The target was a DUF2922 domain-containing protein from Clostridium.

Target sequence: MAVKLIMDSGKEYVLSNENITVSDIIDICYEKEEVKDEAGNVMSIIKETNKFFNIDMNTAIHTSHISSIEQL

Starting nanobody, numbered sequentially along the chain: QVQLVESGGGLVQAGGSLRLSCAASGRTSGIDILGWFRQAPGKERESVAAIFILVDSTHYADSVKGRFTISRDNSKNTVYLQMNSLKPEDTAVYYCAAKLPSRNPNIFDMDYWGQGTQVTVSS

The two are predicted to dock like this:
């Protein structure tokens, strides 16, 4: 089952590798970061990655401009 | 951390064929490009072929189009390079490389490299 990305611009990309899931794209878009408070306690936050990933030779898309992610 | 291990290199006569394999292990779920590069003695490393994982599309250097085919096995995190009609100028160390999403979209700035496998094509 393919995943469709809908960009803020309205442009759509169908990710034709059927092994890619919505969860895989979310994991590209967000990362878990461990931080320490003043007392030394470790806690986790979720942070946007702000990365490019490559669709093909001529197309890279930025994670911050993905509007929706659909499992087809 | 991704680890890449190449195999399949060797000595072959001109006109012959070889199939290279690259096994990827570790945190492979984020890889967006897997590719093959080569470096001949005294020359800069050059791109040979790449596969874009999200759409399963491929790209080839002009010098190898029609002779080389990149493919992958979805179940085994393995990418292959089938090299046909080999020429002496294809002699090089062949490297598997992987790129993850990053702030630098340059498709030739790979994040992980294998150690390489020697391909020698005799005339």
């Amino acid at each position: 089952m393919a995943v469709k990305l809908i960009m803020d611009s309205g442009k759509e990309y169908v990710l034709s590798n059927e092994n890619i899931t919505v969860s895989d794209i979310i994991d590209i878009c967000y990362e878990k970061e461990e931080v320490k408070d003043e007392a030394g306690n470790v806690m986790s936050i979720i942070k946007e990655t702000n990365k490019f990933f490559n669709i093909d030779m001529n197309t890279a898309i930025h994670t911050s401009h993905i509007s929706s992610i659909e499992q087809l | 951390q991704v680890q890449l291990v190449e195999s399949g290199g060797g000595l072959v006569q001109a006109g012959g064929s070889l199939r290279l394999s690259c096994a990827a292990s570790g945190r492979t779920s984020g890889i967006d490009i897997l590719g093959w590069f080569r470096q001949a003695p005294g020359k800069e490393r050059e791109s040979v072929a790449a596969i874009f994982i999200l759409v399963d599309s491929t790209h080839y250097a002009d010098s190898v189009k029609g002779r080389f085919t990149i493919s992958r096995d979805n179940s085994k995190n393995t990418v292959y390079l089938q090299m046909n009609s080999l020429k002496p100028e294809d002699t090089a160390v062949y490297y598997c490389a992987a790129k993850l999403p990053s702030r630098n979209p340059n498709i030739f700035d790979m994040d992980y490299w294998g150690q390489g496998t020697q391909v020698t094509v005799s005339s």

Every structure described here, and every gain, loss or tie in affinity, was computed rather than measured.

In the first round, the binder mutations L54I/S102M made predicted affinity much lower. L54, in CDR2, had lain against target I20 and F53 and made backbone hydrogen bonds with target S16 and N17. S102, in CDR3, had paired its backbone with that of target F52. The variant could not be placed reliably on the target, and the starting design remained the baseline.

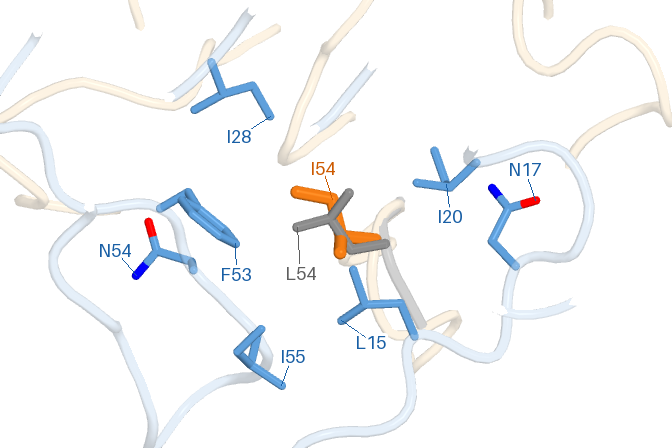
L54I, laid onto the earlier pose near target N17, I20 and F53, with the old side chain gray, the new one orange and target residues blue. Only one of the repeated predictions is pictured each time, with dashes for its possible hydrogen bonds; the text counts only contacts that most of the models share.

K99I/S102V also gave far lower predicted affinity. K99, in CDR3, had only grazed target N54, whereas S102 held a backbone bond that a branched valine might disturb. The binding geometry became uncertain, leaving that explanation tentative.

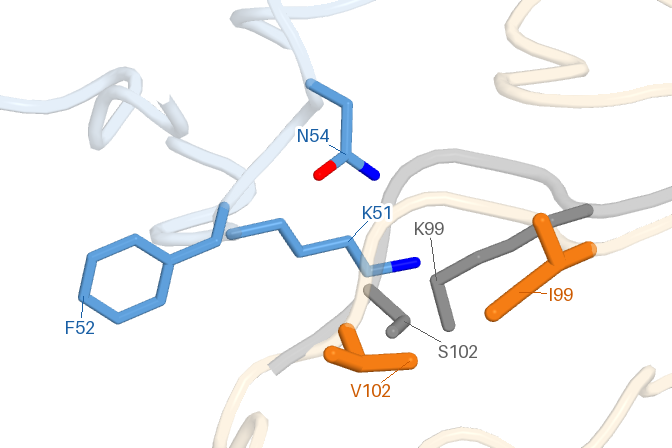
K99I and S102V with target K51, F52 and N54.

With G30R/F52L, predicted affinity was higher, and the pair entered the baseline. G30, in CDR1, had no lasting contact, but arginine reached the backbone of target D27 and Y30 and hydrogen-bonded to both. In CDR2, L52 kept target N54 and D56 while losing I55 and M57, and binder L54 lost its bond to target S16. The arginine's new bonds plausibly outweighed these losses.

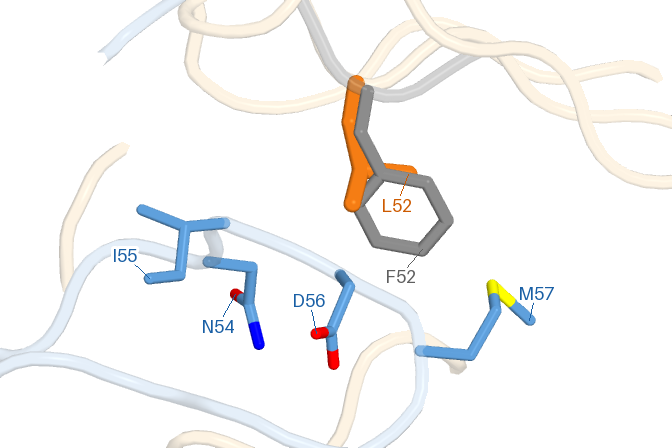
F52L beside target N54, I55, D56 and M57.

H59L/S102R left predicted affinity much lower, with no dependable model of the complex. H59, in CDR2, had rested on target M57. This was another steep fall involving a larger residue at binder position 102, which suggested limited room beside the paired backbones.

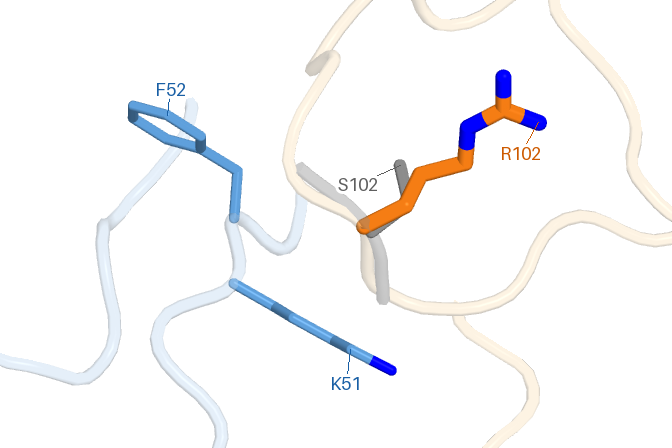
S102R next to target K51 and F52.

Predicted affinity was also far lower for R30K/L52N. Lysine has fewer hydrogen-bond donors than arginine to offer target D27 and Y30, and asparagine put a polar group where leucine had met target N54 and D56. Either could have mattered, but the modelled arrangement was too uncertain to tell.

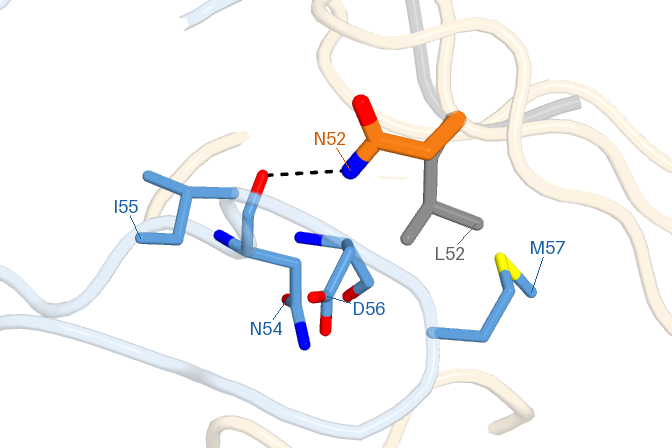
L52N with target N54, I55, D56 and M57.

The next round, I53L/L54H, produced much lower predicted affinity and no trustworthy binding mode. Both binder residues had hydrogen-bonded to target N17 through their backbones. L54 had also nestled among target I20, I28 and F53, a hydrophobic pocket probably ill suited to a polar ring.

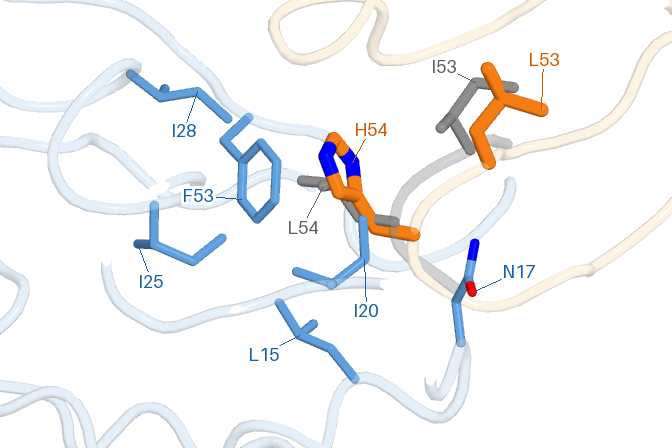
I53L and L54H near target N17, I20, I28 and F53.

For I53L/R103F, predicted affinity was lower. L53 preserved the bond to target N17, hinting that histidine had been the greater problem in the previous round. In CDR3, F103 leaned on target N50 and K51, which arginine had only brushed, and binder R30 gained a salt bridge to target E31. These added contacts did not explain the decline.

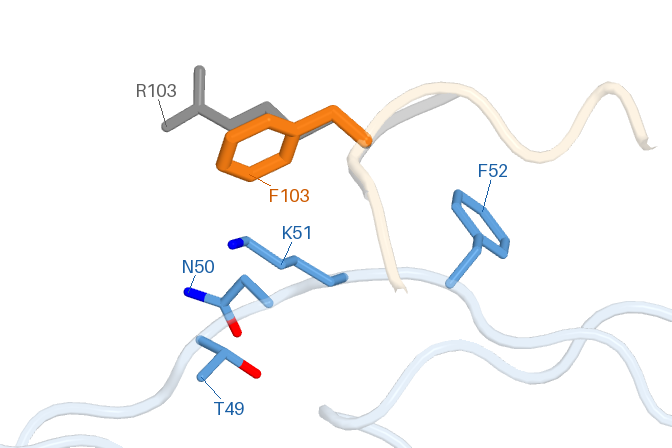
R103F alongside target T49, N50, K51 and F52.

L52M/I107M likewise gave lower predicted affinity. M52 traded target N54 for M57 while keeping D56, and M107, in CDR3, retained target M57 but also let go of N54. The two flexible methionines may have fitted this surface less snugly.

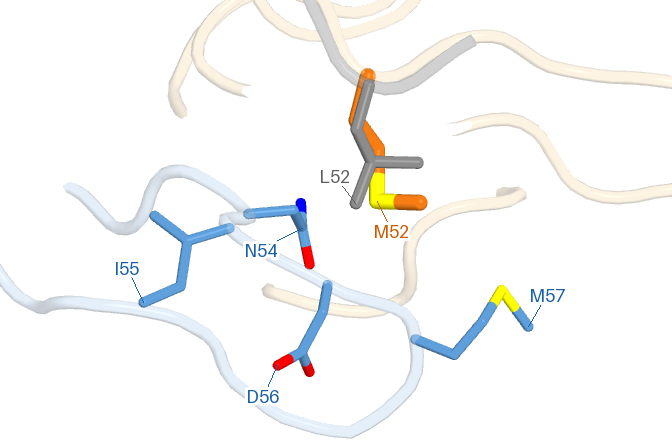
L52M against target N54, I55, D56 and M57.

D32N/V55T made predicted affinity higher and was carried forward. In CDR1, N32 kept the aspartate's contacts with target F53 and N54, including the bond to the N54 backbone, without the charge. In CDR2, T55 preserved valine's contacts with target L15, S16 and I55 and added a hydrogen bond to the I55 backbone, as suits a residue of similar shape bearing a hydroxyl. Binder R30 also formed a salt bridge with target E31, and binder S57 met target D56, so the gain had several possible sources.

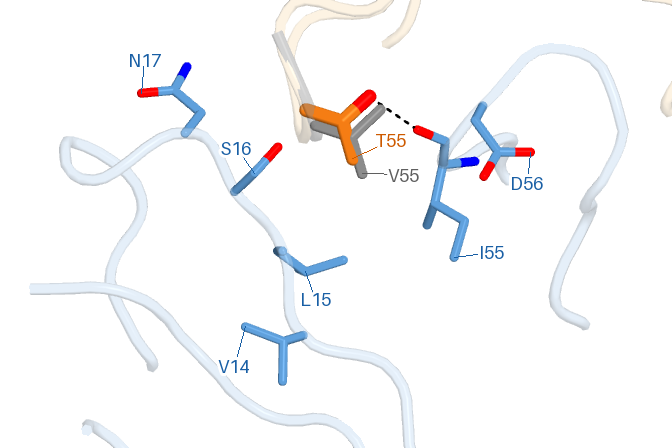
V55T among target L15, S16, N17, I55 and D56.

Predicted affinity was lower after L54M/P105L. M54 stayed in the pocket, exchanging target I28 for I25 and I55. In CDR3, L105 still touched target F52 but lacked proline's backbone bond to target N54, perhaps because the ring had shaped the loop. Binder R72 and N74 gained hydrogen bonds, while T55, D56 and I107 each lost a contact.

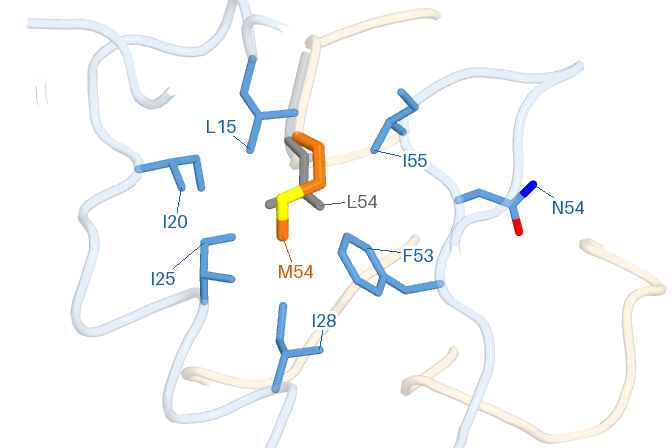
L54M amid target L15, I20, I25, I28, F53 and I55.

L52F/I107P brought higher predicted affinity and became the baseline. The restored phenylalanine spanned target N54 through M57, adding I55 to leucine's contacts. P107 gave up target N54 but held M57, which binder F108 now joined. Broader aromatic coverage and a stiffer CDR3 were both plausible causes.

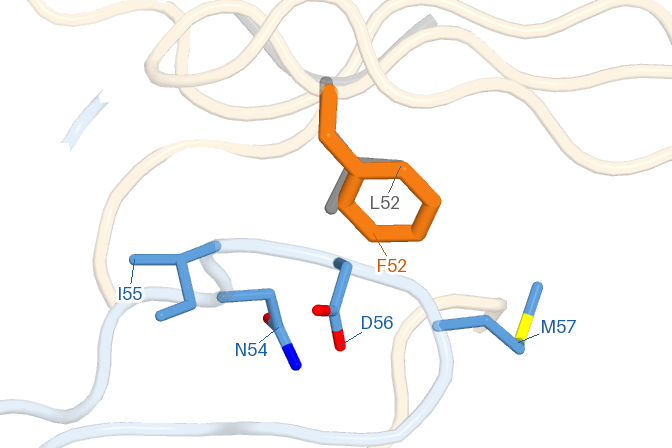
L52F over target N54, I55, D56 and M57.

With N32F/S102D, predicted affinity was lower. F32 still lay against target F53 and N54, but its ring could not supply asparagine's hydrogen bond, and binder P101 lost target F53. D102 kept its backbone pairing with target F52, showing that not every larger residue there disrupted the modelled complex.

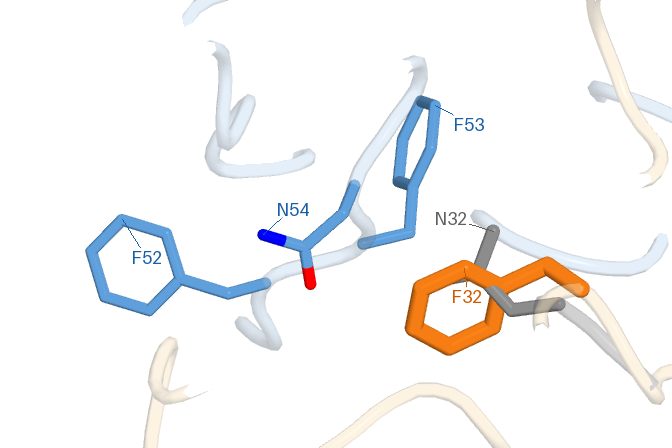
N32F near target F52, F53 and N54.

F52E/T55S also resulted in lower predicted affinity. E52 touched the same residues as phenylalanine but placed a negative charge near target D56, a likely repulsion. S55 kept both hydrogen bonds and met target D56, yet without threonine's methyl group it lost the hydrophobic contacts with target L15 and I55.

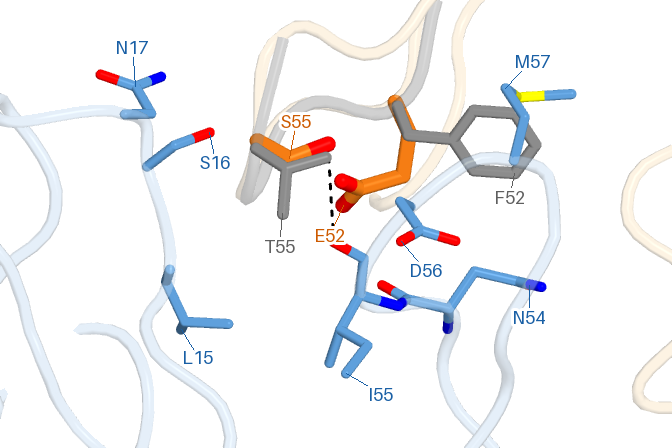
F52E and T55S with target L15, S16, I55, D56 and M57.

Lower predicted affinity followed K99Q/P107S. Q99 remained as marginal to target N54 as lysine had been, while S107 lost proline's hold on target M57. Binder N32, I33 and P105 all lost interactions with target N54, suggesting a shift of the loops that new hydrogen bonds elsewhere did not offset.

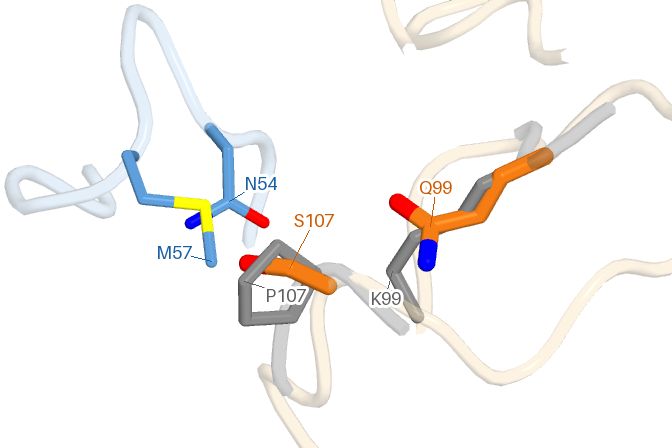
K99Q and P107S near target N54 and M57.

N32S/H59L gave lower predicted affinity as well. Serine, apparently too short, scarcely reached target F53 and N54 and lost the hydrogen bond, while binder P101 parted from target I28 and F53. L59 maintained contact with target M57, which made S102R the likelier cause of the earlier steep fall with H59L.

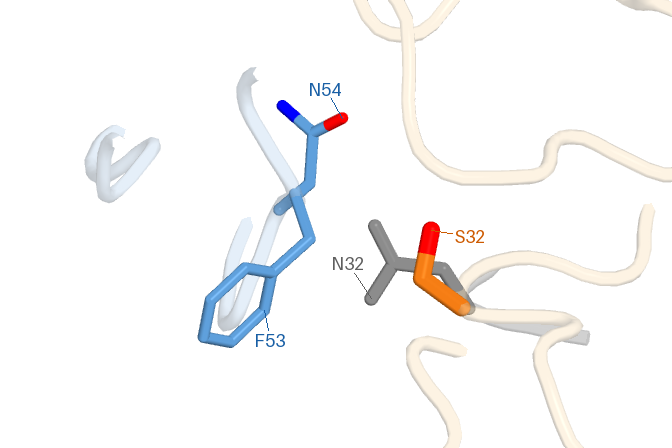
N32S beside target F53 and N54.

Predicted affinity was essentially unchanged by R103V/F108Q, and the baseline was kept. V103, like arginine, only skimmed target N50, K51 and F52, and Q108 largely withdrew from target M57. Both binder positions therefore appeared peripheral.

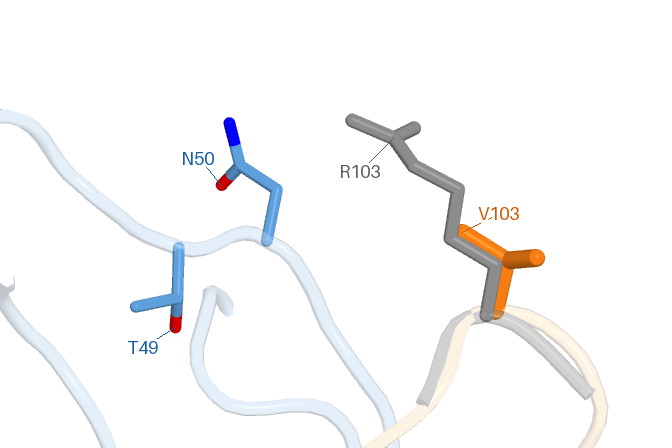
R103V next to target T49 and N50.

The best design carried G30R/D32N/V55T/I107P, with F52 back as it began. Its modelled interface was confident, and its predicted affinity was much higher than that of the starting nanobody.

Final sequence: QVQLVESGGGLVQAGGSLRLSCAASGRTSRINILGWFRQAPGKERESVAAIFILTDSTHYADSVKGRFTISRDNSKNTVYLQMNSLKPEDTAVYYCAAKLPSRNPNPFDMDYWGQGTQVTVSS

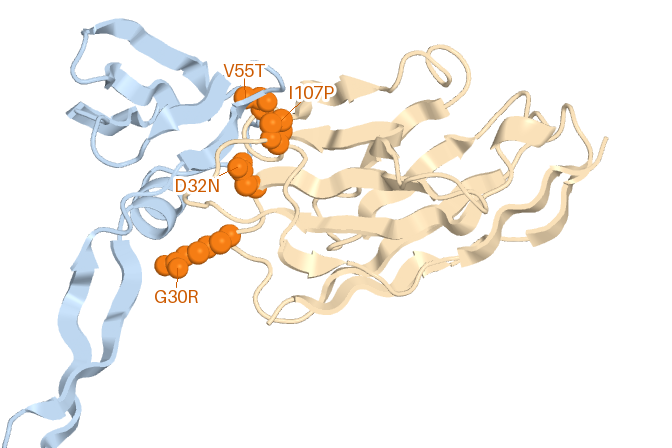
The whole final complex, with the target pale blue, the binder pale orange and side chains that differ from the start as orange spheres.

Because mutations came in pairs, the preferences at individual positions remain inferences. The predictions favored a binder that combined hydrophobic cover with hydrogen bonds to the target's exposed backbone. In CDR1, that meant arginine at 30 to reach target D27, Y30 and E31, and asparagine at 32 to bond with target N54. In CDR2, it meant phenylalanine at 52 across target N54 through M57, leucine at 54 in the pocket of target I20, I25, I28 and F53, and threonine at 55, offering both a methyl and a hydroxyl near target L15 and I55. In CDR3, it meant a small serine at 102 paired with target F52, and prolines at 101, 105 and 107 against target F53, F52 and M57, respectively.

The predictions disfavored larger residues at binder position 102, replacements for leucine at 54, polar or acidic side chains at 52, and residues at 32 that gave up its hydrogen bond. Binder positions 103 and 108 seemed more forgiving, and extra contacts at the rim did not by themselves bring higher predicted affinity.